Mutating a minibinder against an alphaproteobacterial GAF domain-containing protein

The starting design was a helical minibinder of 63 residues, set against a GAF domain-containing protein from Alphaproteobacteria. All structures and outcomes described here were computed, and none was measured.

Target sequence: MVEYSKYNIDRSYDFWNILLQKCLDEDSVESALSVVTKAIIEILGDKSAHLKPGGLRDGETQYSVSAAVMISKEKKLNIFFAQQNFPDHQYRLKIPLDHGHPGIVVKNEQPLLLSNTDEHQDFKQILDTSRMGSSIYYPFFWKGQMLGQLICGSQARNTYRNLDLELIKPFAKIASLLWVSHNGSDTLTIEK

Starting design: MSKKSKITAEEMKKYLDENFSEEEIEDIKKRPPEIKRIVYFIIAANQGDFDPNNPELDKLVDE

In silico complex, binder last:
Amino acid sequence: MVEYSKYNIDRSYDFWNILLQKCLDEDSVESALSVVTKAIIEILGDKSAHLKPGGLRDGETQYSVSAAVMISKEKKLNIFFAQQNFPDHQYRLKIPLDHGHPGIVVKNEQPLLLSNTDEHQDFKQILDTSRMGSSIYYPFFWKGQMLGQLICGSQARNTYRNLDLELIKPFAKIASLLWVSHNGSDTLTIEK
Amino acid sequence: MSKKSKITAEEMKKYLDENFSEEEIEDIKKRPPEIKRIVYFIIAANQGDFDPNNPELDKLVDE
Repeated sequence: MVEYSKYNIDRSYDFWNILLQKCLDEDSVESALSVVTKAIIEILGDKSAHLKPGGLRDGETQYSVSAAVMISKEKKLNIFFAQQNFPDHQYRLKIPLDHGHPGIVVKNEQPLLLSNTDEHQDFKQILDTSRMGSSIYYPFFWKGQMLGQLICGSQARNTYRNLDLELIKPFAKIASLLWVSHNGSDTLTIEK
Repeated sequence: MSKKSKITAEEMKKYLDENFSEEEIEDIKKRPPEIKRIVYFIIAANQGDFDPNNPELDKLVDE
């Protein structure tokens, strides 16, 4: 990385310029989206949620996951791309389009926030490793059509709150731009 | 207040107080300075303030 200029480069503008440059340096839609899904794990959520009462149950270890989850070409599946911290055997996860809370987001085309999944008995466990305690889902669009959604999950309850619905917005916009600019729909054709 | 110019530190604090819990605000303040800078910029940009020369956000980071 080139060392930054001494002229006021430590402003928040510099973060976005660096993030976008990292996306531009990637050769594939998935590697470009991975820049985004890594960033939202770092930026979003209460990083102390696992230390607060009710955050973790006995035996649970704090970890977070993220993905860009794309609607398949035939609109039958949600396909997980740019997965962060998923177990290796769940790479390129595919679930029915109507499955779980990702399915609800597809149906309603509105974000969802499950600050504490213990309060949501209809929450369906997607990861083989554990049942996430907090999750956030944010759809992204191109010219009014939903392409997919950004998903973050955390073991600790109350990791994601209303603030995170605000913070995820620019990342969702970047995800739509990356998908379209890299011809992401061609990747869906390859994924049978 | 200009719709597409600078948000002041006071306007940001008011927005935070009106839209988020005290716990959420305290959680922002506990983050490293580089993360606080990103968080405050996202909030400002969501309200239409994309000014790269707004030092008011630096004041918030320093608190």

The binder's third helix laid Ile38, Val39, Phe41 and Ile42 across a largely nonpolar target surface that included Phe15, Trp16, Ile43 and Leu167. From its second helix, Glu23 and Asp27 formed salt bridges with target Lys52, and Asp27 also paired with target Arg161. Each trial was compared with the parent sequence, meaning the best design up to that point.

1. Ile42Gln changed a residue in the binder's third helix that packed against target Trp16, Leu167, Pro170 and Phe171. The mutation was predicted to be strongly destabilizing for binding and was dropped. The variant could not be placed reliably on the target, probably because a polar amide is costly to bury among nonpolar side chains.

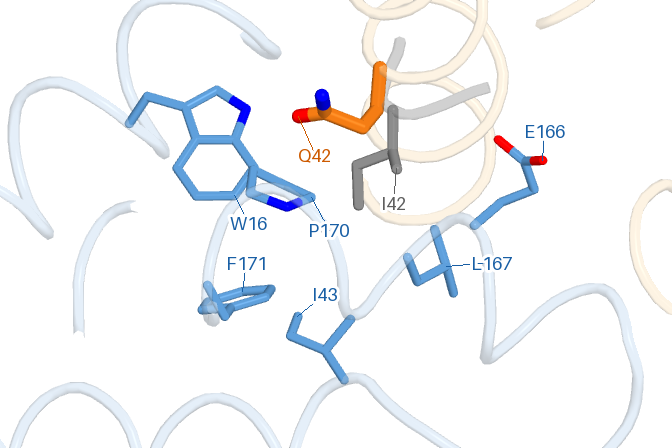
Ile42Gln, with the old side chain in gray, the new one in orange, and target residues including Trp16, Leu167, Pro170 and Phe171 in blue. Throughout, dashed lines are the polar contacts of just the one model drawn; a bond that most other predictions lack is treated as absent in the text.

2. Val39Ile enlarged a residue in the binder's third helix that rested on target Leu167. In silico, it raised affinity, and it entered the parent sequence. Ile39 met the same leucine, so its extra carbon may have filled the space more snugly.

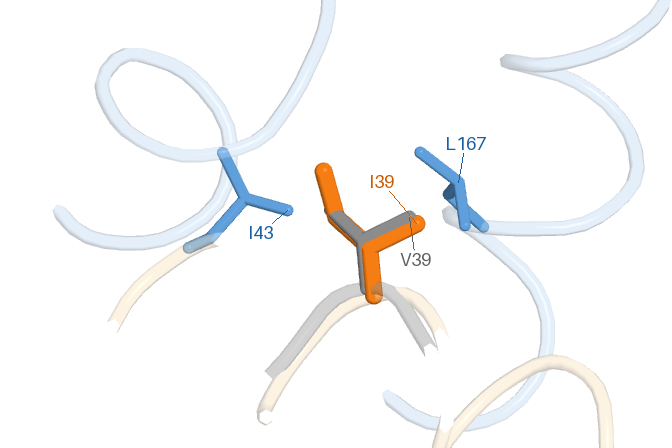
Val39Ile beside target Ile43 and Leu167.

3. Ile38Gln altered the neighboring binder residue, which lay against target Phe15 and Ile43. The variant was predicted to bind far worse and was set aside. No dependable binding arrangement emerged, suggesting that this nonpolar patch also suited a hydrocarbon better than an amide.

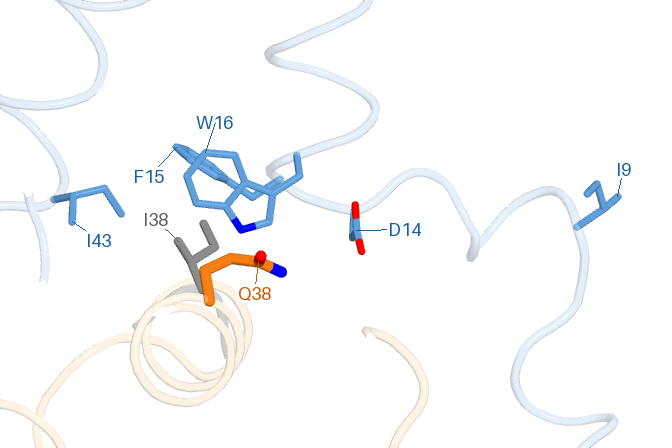
Ile38Gln near target Phe15, Trp16 and Ile43.

4. Arg37Lys replaced an arginine in the binder's third helix that hydrogen-bonded to the backbone of target Ile9 and Asp10 and packed along Asp10, Arg11 and Ser12. Its computed affinity roughly equaled that of the parent sequence, which kept Arg37. Lysine only grazed target Ile9, Arg11 and Ser12, so the arginine's hydrogen bonds apparently brought little net benefit.

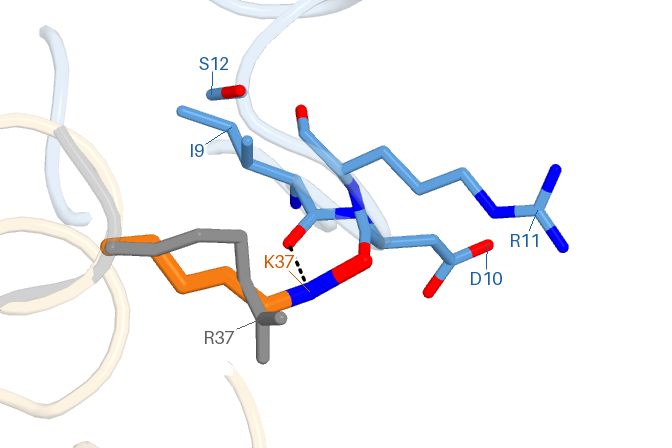
Arg37Lys with target Ile9, Asp10, Arg11 and Ser12.

5. Ile43Leu moved the branch point of a side chain in the binder's third helix that touched target Leu167. Relative to the parent sequence, the modeled interaction was stronger, and the mutation was kept. Leu43 reached target Leu163 and Glu166 as well as Leu167. This broader packing seemingly outweighed the loss of hydrogen bonds from binder Tyr15 to target Glu166 and from binder Arg37 to target Ile9.

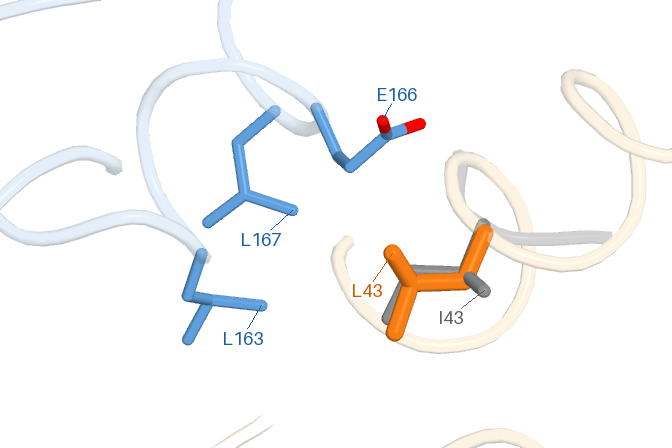
Ile43Leu beside target Leu163, Glu166 and Leu167.

6. Leu43Asp put a carboxylate where the binder's leucine met target Leu163, Glu166 and Leu167. The prediction was severely impaired binding, so Leu43 stayed. The variant's position on the target was uncertain. Aspartate probably gave up the nonpolar packing while bringing a like charge near target Glu166.

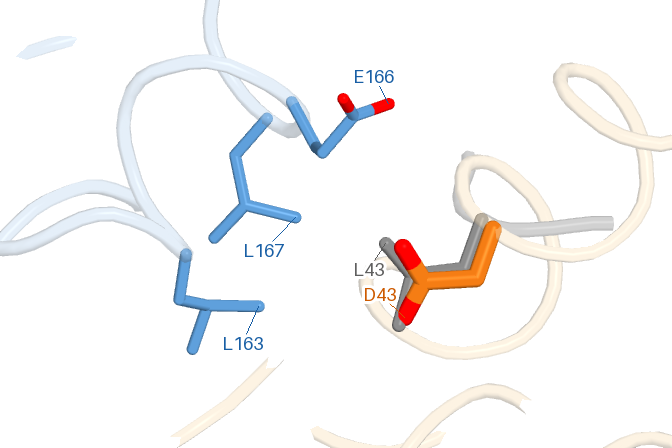
Leu43Asp laid onto the earlier design's pose, with target Leu163, Glu166 and Leu167.

7. Pro52Phe changed a binder loop residue that only brushed target Ser12 and Tyr13. It was computed to stabilize binding and was carried forward. The new ring packed against target Tyr13 and Trp16, the residue's backbone hydrogen-bonded to target Ser12, and binder Arg37 regained its bond to target Ile9. Aromatic packing plausibly helped, as may freeing the backbone from proline's ring.

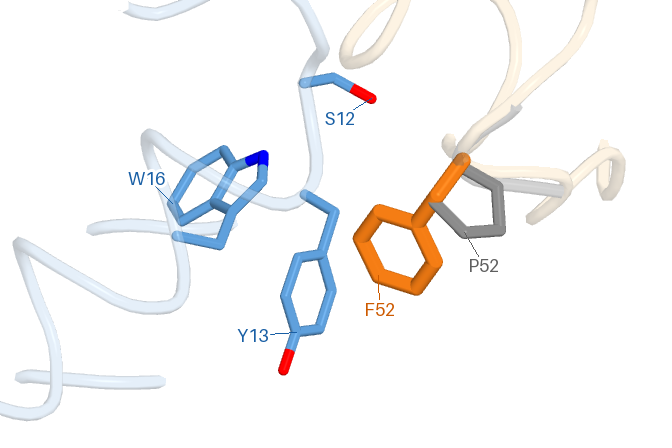
Pro52Phe with target Ser12, Tyr13 and Trp16.

8. Ile35Ser placed a small polar residue in the binder's third helix, where isoleucine had no consistent target contact in the parent sequence. In silico, affinity fell sharply, and Ile35 was retained. Serine had no lasting contact either, but binder Arg31 traded a backbone hydrogen bond with target Glu42 for one with Gly45 and left target Lys47. Direct contacts did not explain the loss; Ile35 may have supported the binder's local shape.

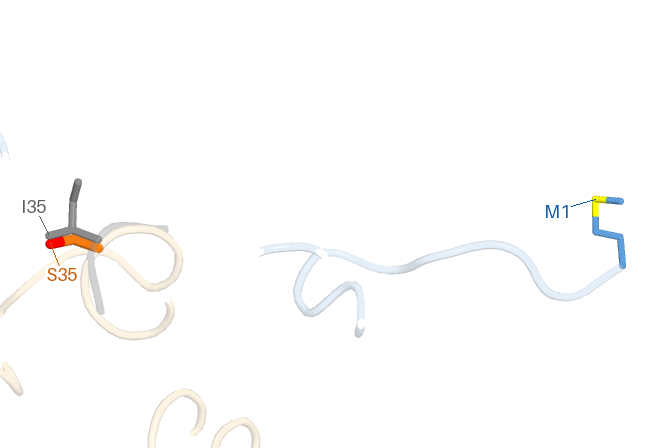
Ile35Ser with target Met1.

9. Arg37Tyr exchanged the binder arginine that bonded to the backbone of target Ile9 and Asp10 and lay along Asp10 and Arg11. The variant was expected to bind far worse and was discarded. Tyrosine packed against target Ser5, Tyr7, Asn8 and Ser12, while binder Glu34 lost its contact with target Ile9 and binder Phe52 its bond to target Ser12. Since lysine had been tolerated, the rigid ring or the missing positive charge was a likelier cause than losing arginine's hydrogen bonds.

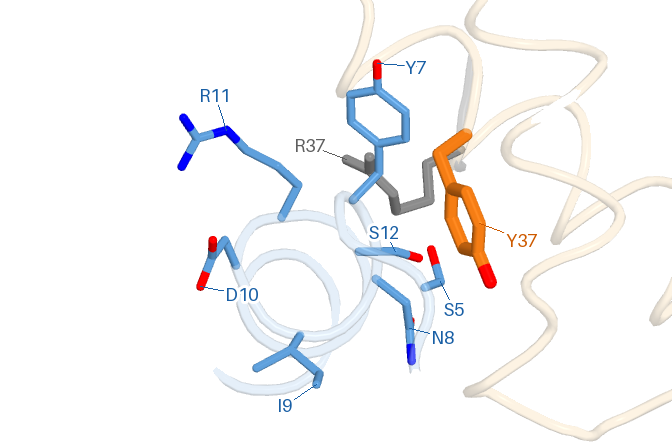
Arg37Tyr among target Ser5, Tyr7, Asn8, Ile9, Asp10 and Ser12.

10. Leu57Gln altered a residue in the binder's fourth helix that made no regular contact with the target. Its predicted affinity trailed that of the parent sequence, which kept Leu57. Glutamine lightly touched target Ser12, while binder Arg37 and Asn46 gained packing against target Ser12 and Lys169, respectively. These contacts left the decline unexplained, though leucine may have steadied the binder's fold.

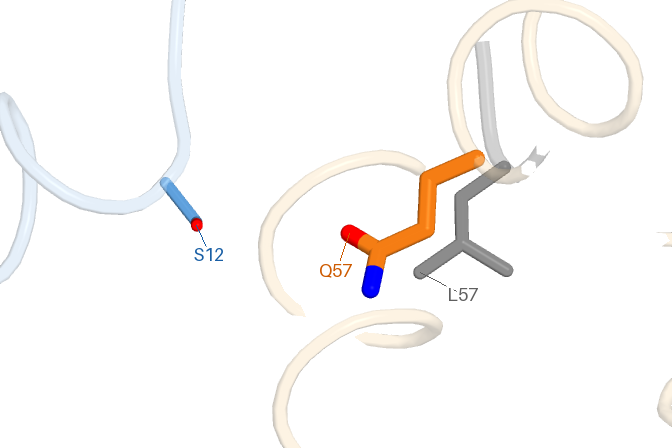
Leu57Gln near target Ser12.

11. Phe41Asn replaced a ring in the binder's third helix that sat against target Ser12 and Trp16. The modeled interaction was neither clearly stronger nor weaker, and the parent sequence kept Phe41. Asparagine hydrogen-bonded to both target residues and still packed against Ser12, which perhaps made up for the missing ring.

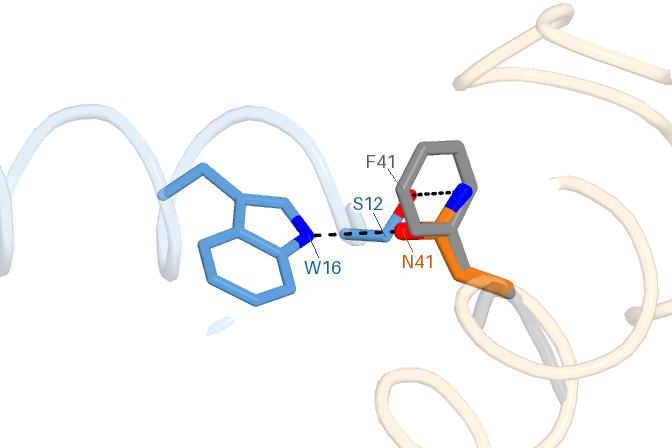
Phe41Asn beside target Ser12 and Trp16.

12. Leu43Arg brought a long, positive side chain to the binder position facing target Leu163, Glu166 and Leu167. The calculation indicated greatly impaired binding, and leucine was retained. No trustworthy complex was obtained. With both charges disfavored, the site appeared to need nonpolar packing despite the nearby target glutamate.

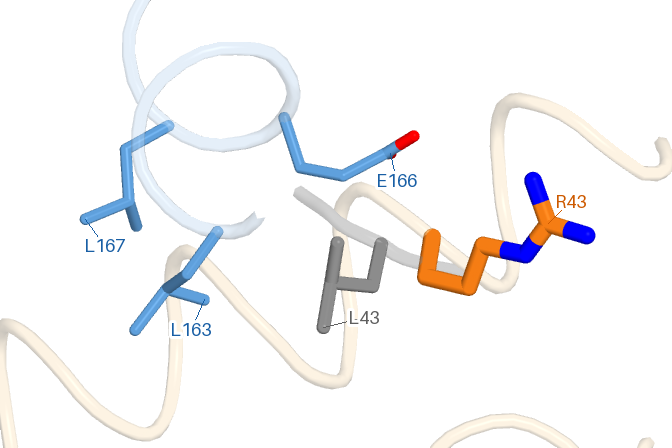
Leu43Arg with target Leu163, Glu166 and Leu167.

13. Asn53Asp added negative charge at a binder loop residue that by then only skimmed target Arg11. It was predicted to be about neutral for binding and was not adopted. Aspartate found no steady partner on the target, suggesting that the light contact had mattered little.

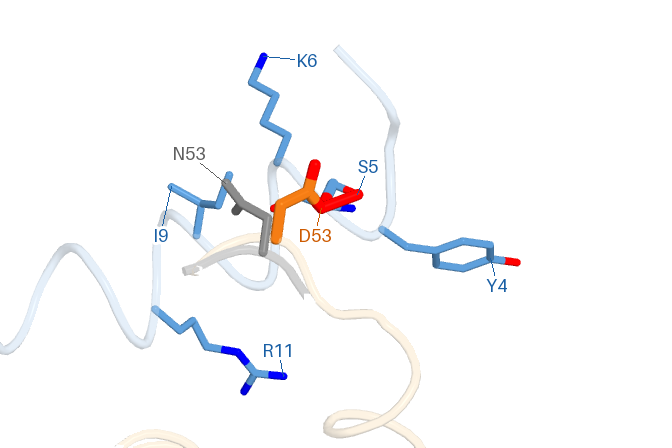
Asn53Asp with target Tyr4, Ser5, Lys6, Ile9 and Arg11.

14. Ile42Tyr installed an aromatic ring where the binder's isoleucine nestled against target Trp16, Leu167 and Pro170. In silico, it lowered affinity greatly and was rejected. The variant had no well-defined placement on the target. Taken with the glutamine result, this pointed to a site with little tolerance for extra length or a polar tip.

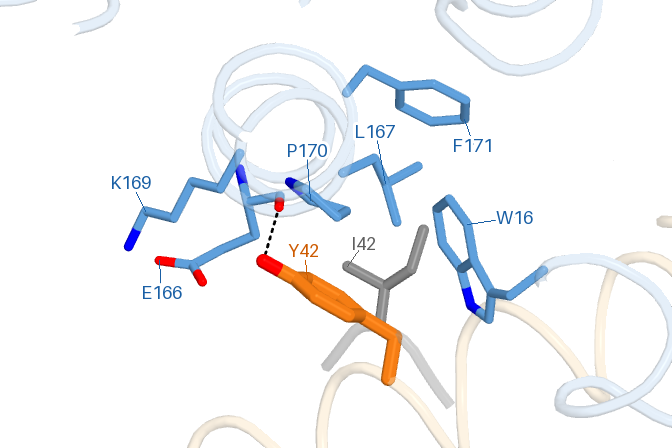
Ile42Tyr near target Trp16, Leu167, Pro170 and Phe171.

15. Asn53Lys put a positive charge at the binder loop position just touching target Arg11. The variant was predicted to bind worse, so Asn53 stayed. Lysine made slight contact with target Asp10, while binder Arg37 lost its bond to target Ile9 and binder Phe52 came off target Trp16. Because aspartate had been tolerated, lysine's length or its charge near target Arg11 may have unsettled the loop.

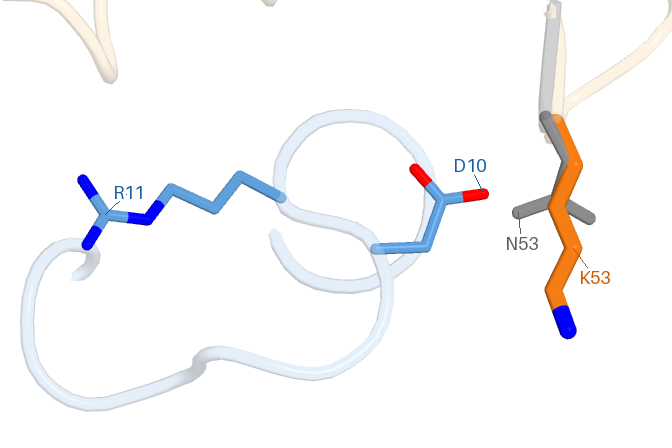
Asn53Lys beside target Asp10 and Arg11.

16. Glu24Leu changed a residue in the binder's second helix that packed against target Arg161 and hydrogen-bonded to the backbone of target Asn162 and Leu163. Its computed affinity fell far short of that of the parent sequence, which kept Glu24. Leucine touched target Arg161 and Leu163 but could not form those bonds. Their loss was the likely cause, and a new bond from binder Asn19 to target Asn162 apparently did not compensate.

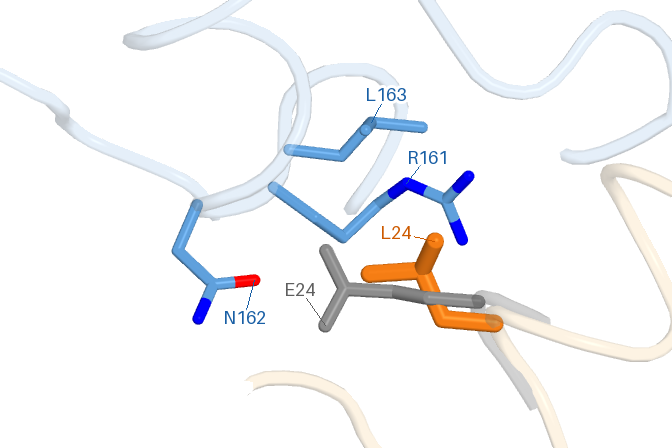
Glu24Leu with target Arg161, Asn162 and Leu163.

The best design overall carried Val39Ile, Ile43Leu and Pro52Phe. It was predicted to bind far better than the starting design, and its interface was modeled with confidence.

Final design: MSKKSKITAEEMKKYLDENFSEEEIEDIKKRPPEIKRIIYFILAANQGDFDFNNPELDKLVDE

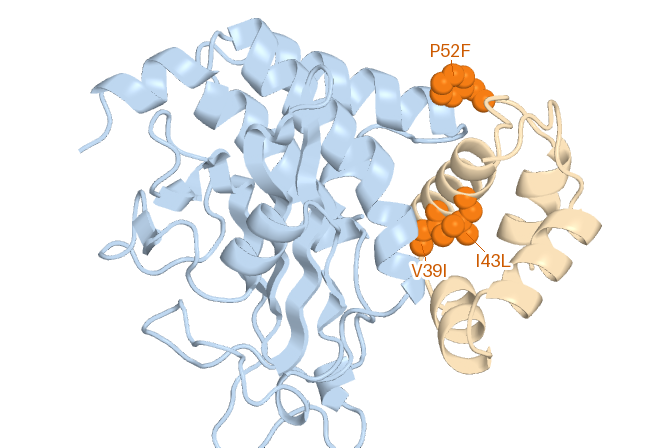
The whole final complex, with the target in pale blue, the binder in pale orange, and the side chains that differ from the start as orange spheres.

The predictions favored an aliphatic core on the binder's third helix: isoleucine at 38 against target Phe15 and Ile43, isoleucine at 39 against target Leu167, isoleucine at 42 against target Trp16, Leu167 and Pro170, and leucine at 43 reaching target Leu163. Around that core, they favored phenylalanine at binder position 52, against target Tyr13 and Trp16, and glutamate at binder position 24, bonded to the backbone of target Asn162 and Leu163.

They tolerated lysine at binder position 37, asparagine at 41 and aspartate at 53, each without clear gain. They disfavored glutamine at 38 or 42, tyrosine at 37 or 42, either charge at 43, leucine at 24 and lysine at 53. They also preferred binder Ile35 and Leu57 to the polar replacements tried, even though neither held a steady target contact in the final design.